# A minibinder against a Tenacibaculum DUF1842 protein

The target was a DUF1842 domain-containing protein from Tenacibaculum: MTTSTNTAVETIYYKGTMGFVPNLLATIVNFSLLVHPDDHTVSGTVRISDGTDKKTYVGKVSGTVYAAGVGEIVRVLHITGNIPADIKDAPLQLSFEANMALKADWNGEGGFSFLGKHEEGVPVKADVFKL

The starting design was a 73-residue minibinder: QDDLNRKFPPDQLRHIIRAAQFYLKLVKRKYREKKAQVKRTGQYTKANRRKLRSYRRLIRKFKYQLRAFQAQQ

Predicted structure:
């Protein structure tokens, strides 16, 4: 058990994927997040790709993380953002929302909404990074 | 340390409520799936009964905490 009474600020660089990889037709969210558990903040970027239209969307997200304390899930987080896109003749900001329920190893399950799609119960797979 | 018992600033509270709702939905789905599996197989072992009970406890805990978060708004 980690005791943090004499702590420096904890910052976790959390990179991974959300979606059914390697399904070529699935929408996959590649995320790169800075997670600050002590003040419950999350910020970073997502890269969203859809094999069916070959488009990639990149944007900033922010949100909150907190400890869930029961069972295998030790963290939950929620992030939102507005993702820029050019659609026909107009630049747009497309709403993005995602949730993750994470085990101690930062793997877990998530869900997201983007471009009218809503996915639930998708795998979240962590890459290992340190800061 | 159970962050679900803490008071949060209003902007963080909105995010936390959404995350808690998502997690509660996820746990309820897993409970229903396990319950159906046990019913389908007829395997009402002590281990399976304990697992089903643990899901019900988790659901109850998160329901109460979600209500507490919503009351902070």
């Amino acid at each position: 058990m980690t005791t943090s009474t004499n702590t420096a600020v904890e910052t976790i660089y959390y990179k991974g994927t959300m979606g059914f990889v390697p399904n070529l037709l699935a929408t996959i969210v590649n995320f790169s997040l800075l997670v600050h558990p002590d003040d419950h903040t999350v910020s970073g970027t997502v890269r969203i790709s859809d094999g069916t239209d070959k488009k990639t969307y990149v944007g900033k997200v922010s949100g909150t993380v907190y400890a869930a304390g029961v069972g295998e899930i030790v963290r939950v987080l929620h992030i939102t953002g507005n993702i820029p896109a050019d659609i026909k003749d107009a630049p747009l900001q497309l709403s993005f929302e995602a949730n993750m329920a994470l085990k101690a190893d930062w793997n877990g399950e998530g869900g997201f909404s983007f471009l009218g799609k809503h996915e639930e119960g998708v795998p979240v797979k962590a890459d290992v990074f340190k800061l | 340390q159970d962050d679900l018992n803490r008071k949060f600033p209003p902007d963080q509270l909105r995010h936390i409520i959404r995350a808690a709702q998502f997690y509660l939905k996820l746990v309820k789905r897993k409970y229903r799936e396990k319950k159906a599996q046990v019913k389908r197989t007829g395997q009402y072992t002590k281990a399976n009964r304990r697992k089903l009970r643990s899901y019900r406890r988790l659901i109850r805990k998160f329901k109460y905490q979600l209500r507490a978060f919503q009351a902070q708004q």

All structures and outcomes here were computed, not measured, so a change in binding means a change in how a model judged the interface.

The binder laid its first helix across the target's strands. Its H15, I16 and A19 covered target T64, Y66 and V76 through H78, while its F22 rested on target N99, M100, G110 and G111. Binder Y23 reached target V70, I73, V76 and A101, and binder R18, K25 and K30 paired with target E97, E120 and E109, respectively. The binder's N-terminal loop ran past target H40, Y66 and A67, and its second helix leaned on the target loop around V70.

Each design was compared with the reference, meaning the best design so far, initially this one.

## 1. L4K

My read on L4K was that predicted affinity probably did not change. In the N-terminal loop, leucine had packed against target Y66, whereas lysine reached it through a backbone hydrogen bond, perhaps an even trade. L4 stayed.

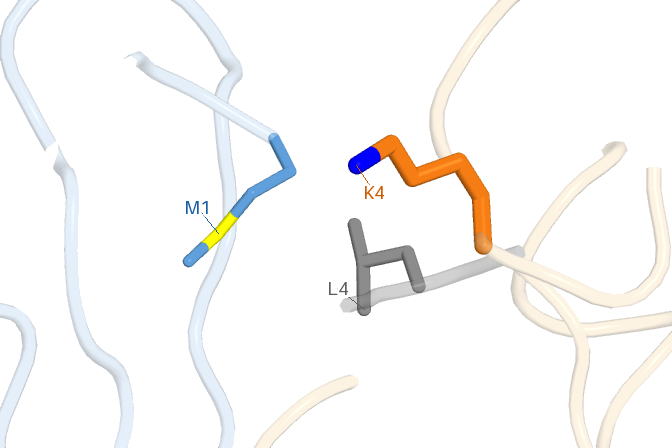
L4K near target M1, with the old binder laid onto the new pose, the old side chain gray, the new one orange and the target residue blue. Each close-up shows one of several predicted models, with close polar atoms joined by dashes; only those that persist from model to model count as bonds in the text.

## 2. Q12Y

Set against the reference, Q12Y was predicted to bind more weakly. Glutamine, in the first helix, had hydrogen-bonded to the backbone of target D39 and rested on T64. The tyrosine could not be placed reliably, so blaming the loss of that bond is only an inference. Q12 was kept.

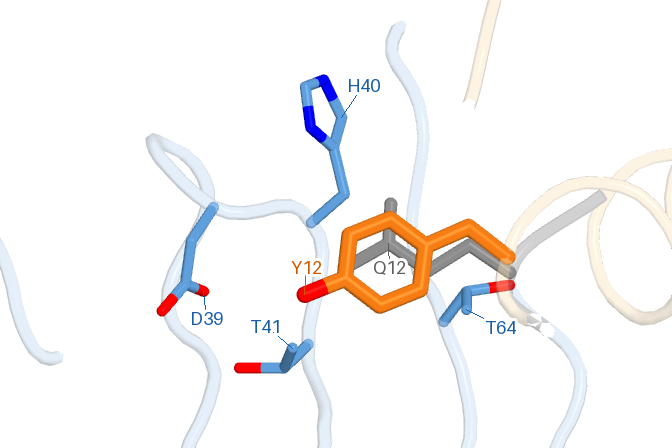
Q12Y with target D39, H40, T41 and T64.

## 3. F8Y

Introduced into this binder, F8Y was neutral for predicted binding. The loop's aromatic ring still lay against target H40 and now touched Y66 too, but the extra contact brought no evident benefit. The reference stood.

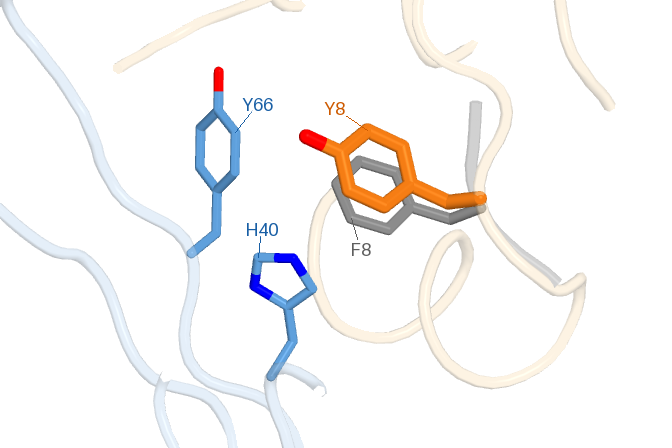
F8Y with target H40 and Y66.

## 4. K30R

Of the reference and the K30R variant, neither was the better predicted binder. Arginine preserved the first helix's salt bridge to target E109 and added another to E72. Surface ion pairs compete with water, which may be why this earned nothing. K30 remained.

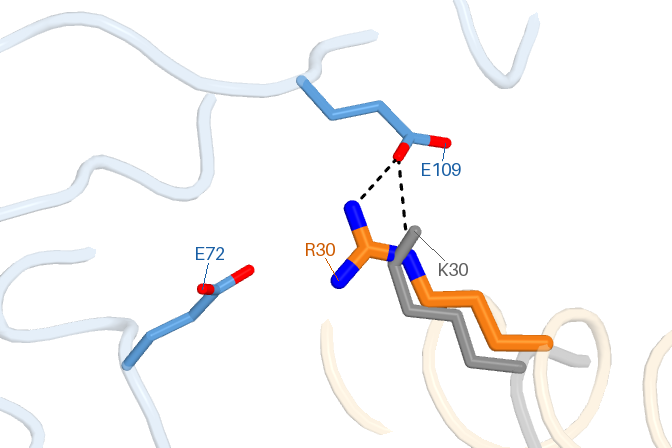
K30R with target E72 and E109.

## 5. R18K

I read R18K as probably making no real difference to modelled affinity. Lysine kept this first-helix position against target H78 but lost the salt bridge to E97, suggesting that the bridge contributed little. The change was not kept.

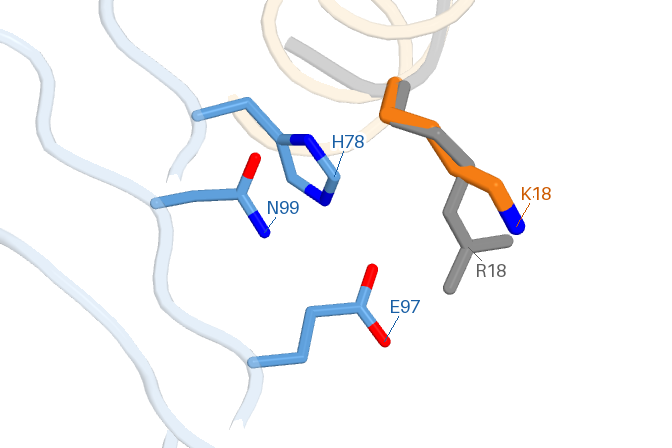
R18K with target H78, E97 and N99.

## 6. R6P

So, R6P versus the reference: they were predicted to bind about equally. Arginine had leaned on target H40 from the N-terminal loop. Proline made no lasting contact, although binder F8 picked up target Y66. The reference was unchanged.

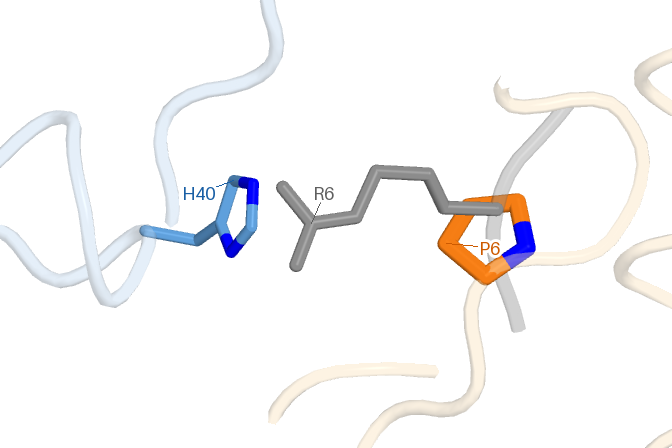
R6P with target H40.

## 7. K25R

In this binder, K25R improved predicted binding. Lysine, on the first helix, had both packed against target E120 and formed a salt bridge with it, and arginine kept only the bridge. Its broad guanidinium group may meet the carboxylate with better geometry, though the contacts alone do not show that. K25R was carried forward.

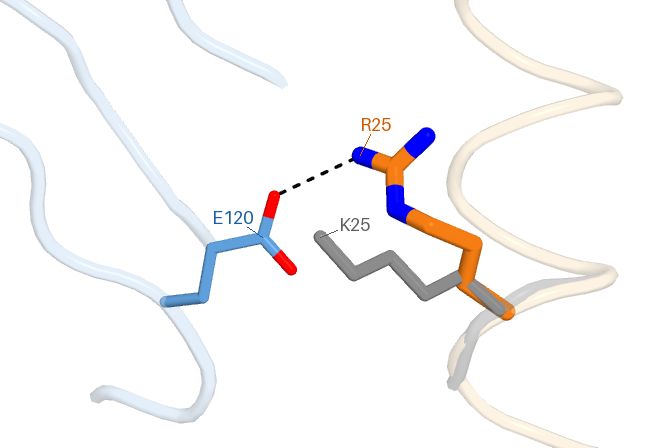
K25R with target E120.

## 8. R6T

Between the reference and R6T, the model preferred the variant, which became the new reference. Threonine gave up arginine's contact with target H40 and found no stable replacement. Proline had shed the same contact without benefit, so removing arginine is not a sufficient explanation. Threonine may better suit the loop's conformation.

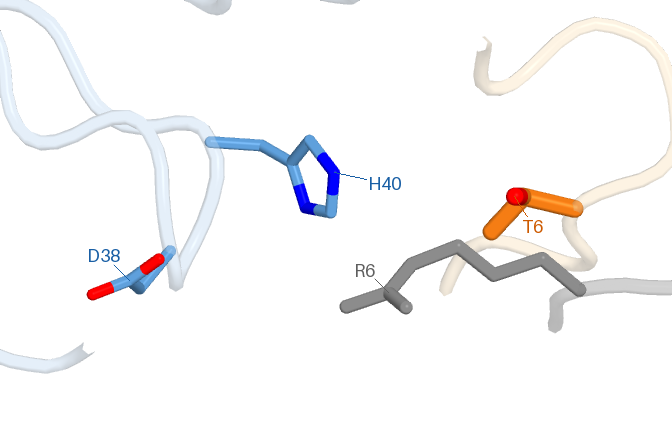
R6T with target D38 and H40.

## 9. D3L

My read on D3L was a probable loss of predicted affinity. The loop aspartate had hydrogen-bonded to target H40 and the backbone of A67, while packing against both and Y66. Leucine, with no polar group on its side chain, retained only the Y66 contact. D3 stayed.

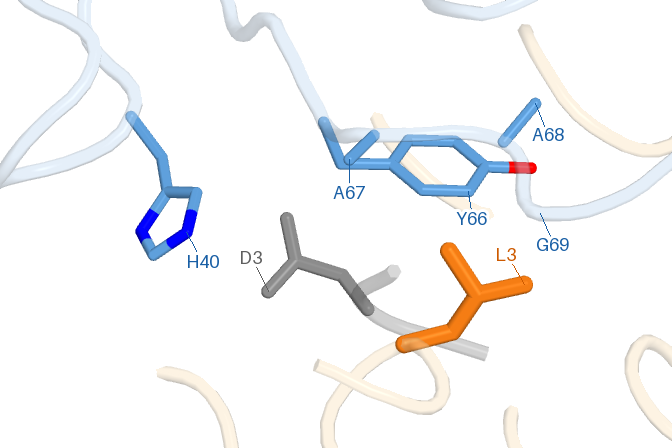
D3L with target H40 and Y66 through G69.

## 10. D3P

Compared with the reference, D3P was expected to bind about as well. Proline also lost the aspartate's hydrogen bonds and only grazed target Y66, while binder F22 gained contact with target E120. Those bonds alone therefore cannot explain the leucine result; proline may have compensated by stiffening the loop. D3 was again retained.

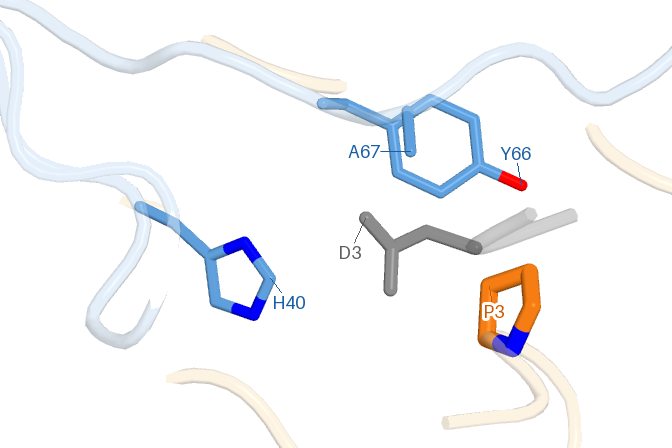
D3P with target H40, Y66 and A67.

## 11. Q12E

Introducing Q12E was a setback for computed binding. Glutamate cannot donate glutamine's hydrogen bond to the target D39 backbone, and it merely brushed D39, H40, T41 and T64. Binder D3 also lost its main-chain pairing with target A67. Together with Q12Y, this suggested a need for the amide, which was kept.

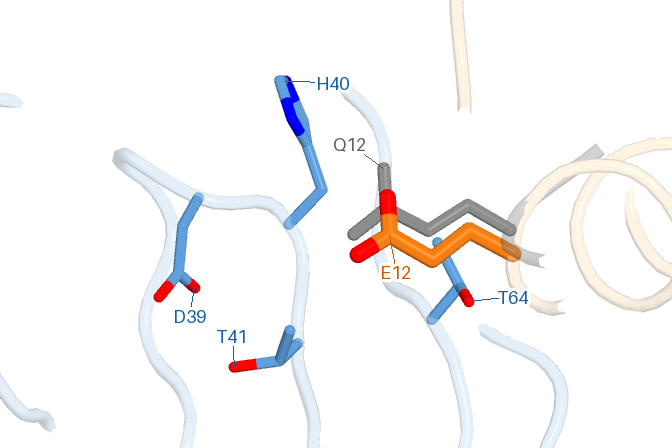
Q12E with target D39, H40, T41 and T64.

## 12. Y23L

Of the reference and Y23L, the variant was by far the better predicted binder. Leucine kept the first helix against target I73 and V76, giving up tyrosine's contact with A101 and its hydrogen bond to the V70 backbone. Meanwhile, binder A20 reached target Y66 and binder F22 reached target E120. The smaller side chain plausibly let the helix settle better onto this hydrophobic patch. Y23L joined the reference.

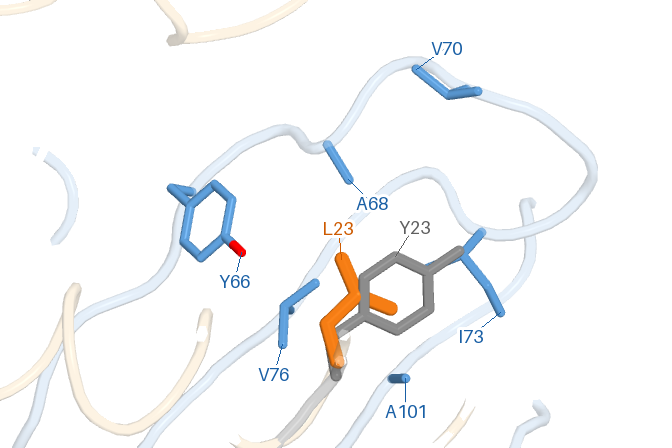
Y23L with target Y66, A68, V70, I73, V76 and A101.

## 13. Q65W

I read Q65W as probably a large loss in modelled affinity. Glutamine, on the second helix, had hydrogen-bonded to the backbone of target A68, whereas tryptophan found no lasting partner. Binder D3 also lost its packing on target H40 and Y66 and its main-chain bond to A67, as though the bulky ring had disturbed the fit more widely. New contacts from binder Q12 to target Y66 and binder F22 to target V76 did not make up the difference. Q65 stayed.

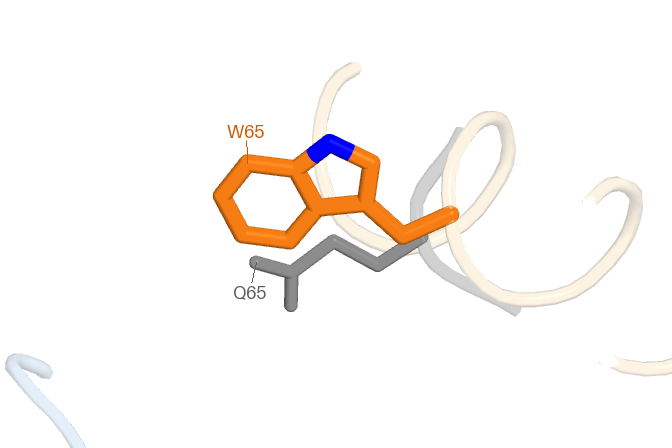
Q65W, with the old binder laid onto the new pose and no target residue near enough to draw.

## 14. A20V

So, A20V versus the reference: the variant was predicted to bind less tightly. Both side chains touched target Y66, but with valine, binder D3 lost its hold on target H40 and its main-chain bond to A67. The branched side chain may have nudged the first helix and the preceding loop out of place. A20 remained.

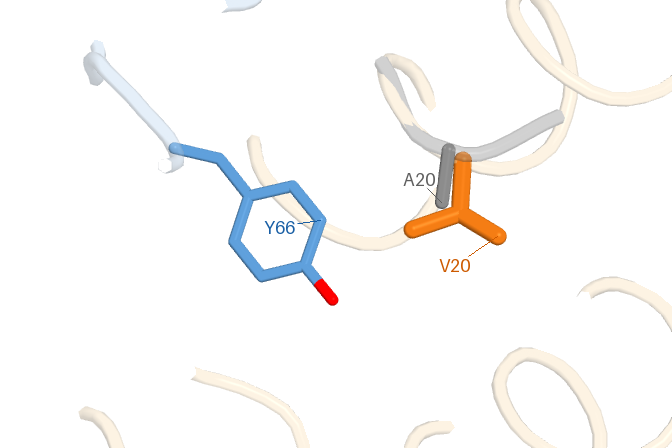
A20V with target Y66.

## 15. F62A

Placed in this binder, F62A was an improvement for predicted binding. Phenylalanine had rested on target V70 from the second helix, and alanine made no persistent contact. However, binder L23 now reached target V70, binder L58 reached target G71 and binder D2 reached target A68, while binder A20 left target Y66. Removing the ring may have let the target loop nestle closer. F62A was carried forward.

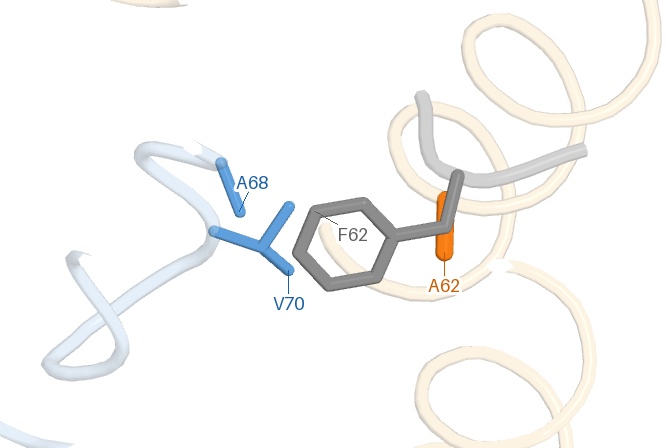
F62A with target A68 and V70.

## 16. R29A

Between the reference and R29A, the model favored neither. In the reference, this first-helix arginine formed a salt bridge with target E109, which alanine could not replace. Binder K30 also paired with that glutamate, perhaps making R29 redundant. The reference stood.

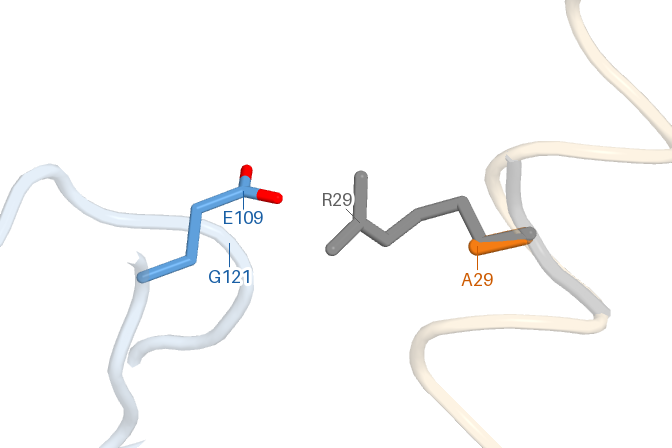
R29A with target E109 and G121.

## 17. L58Y

My read on L58Y was probably no real shift in predicted affinity. Tyrosine lay against target V70 and G71 just as leucine had, so this second-helix site apparently had room for a ring without rewarding it. L58 was kept.

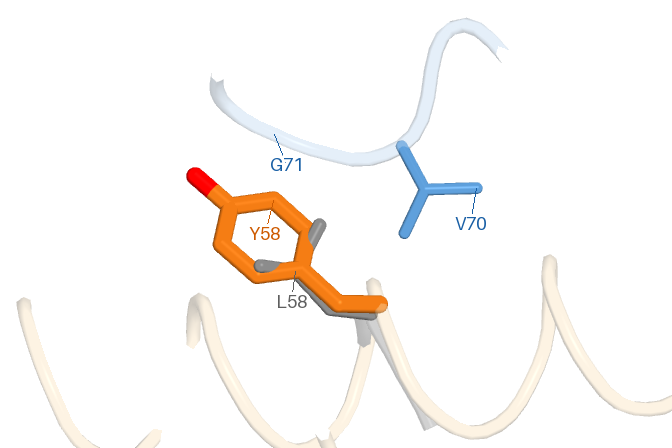
L58Y with target V70 and G71.

## 18. K61I

Set beside the reference, K61I was computed to bind much the same. Lysine, on the second helix, had hydrogen-bonded to the target G69 backbone and packed against V70. Isoleucine only skimmed V70, but binder H15 gained a bond to the target H78 backbone, possibly offsetting the loss. K61 stayed.

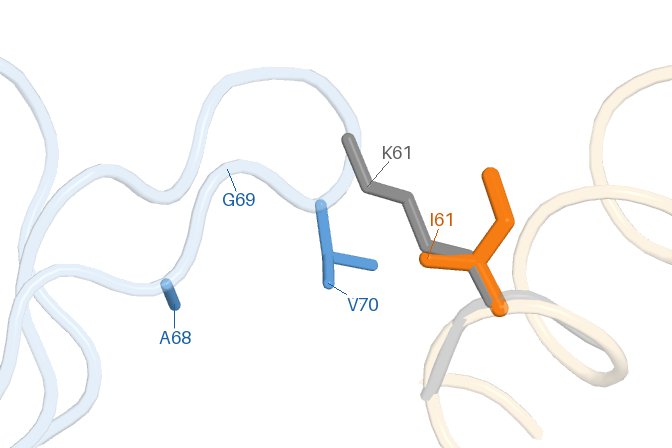
K61I with target A68, G69 and V70.

## 19. R18H

Introduced into the reference, R18H was neutral for predicted binding. Like lysine earlier, histidine stayed against target H78 and dropped the salt bridge to E97, again suggesting that the bridge was dispensable. The change was not adopted.

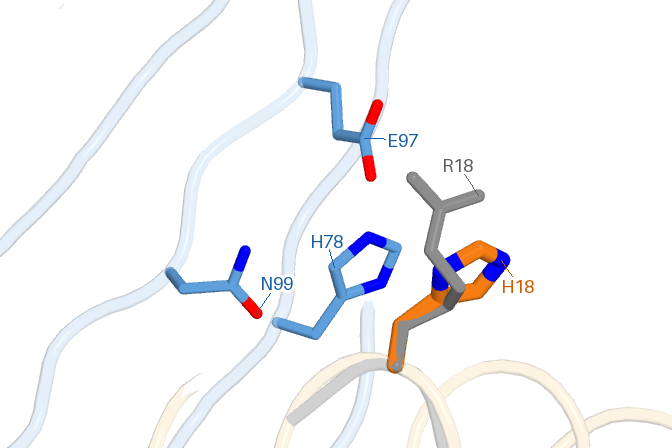
R18H with target H78, E97 and N99.

## The resulting design and what the target wants

The best design combined R6T, Y23L, K25R and F62A: QDDLNTKFPPDQLRHIIRAAQFLLRLVKRKYREKKAQVKRTGQYTKANRRKLRSYRRLIRKAKYQLRAFQAQQ

It was predicted to bind far better than the start, and its interface was modelled with confidence.

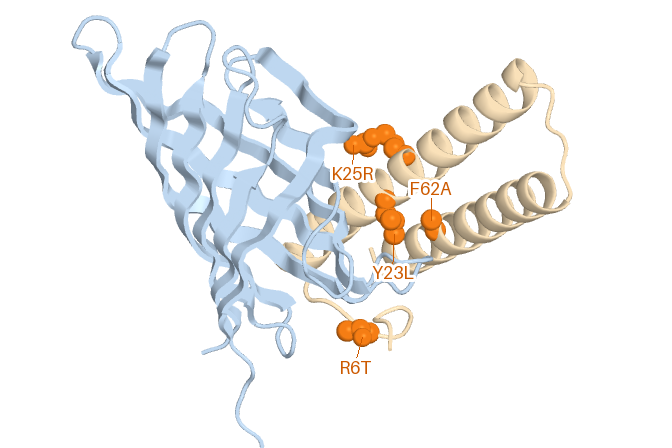
The whole final complex, with the target pale blue, the binder pale orange and the side chains that differ from the start as orange spheres.

The predictions favor a helix lying closely across the target's strands. Binder H15, I16 and A19 covered the surface around target T64, Y66, V76 and H78, and binder F22 covered target N99 through A101. These positions were never varied, so their importance is inferred from contacts alone.

Near the target's V70 loop, the predictions favor modest side chains: leucine over tyrosine at binder position 23, against target V70, I73 and V76, and alanine over phenylalanine at 62. They argue against valine in place of binder A20, and strongly against tryptophan at 65.

Among the binder's polar positions, they favor glutamines at 12 and 65, bonding to the backbone of target D39 and A68, and arginine at 25, facing target E120. Tyrosine and glutamate are best avoided at 12. In the binder's loop, they favor threonine at 6, and aspartate or proline over leucine at 3. Binder positions 4, 8, 18, 29, 30, 58 and 61 tolerated the changes tried. Overall, the predictions favor an uncrowded hydrophobic fit with well-placed polar groups over simply adding contacts.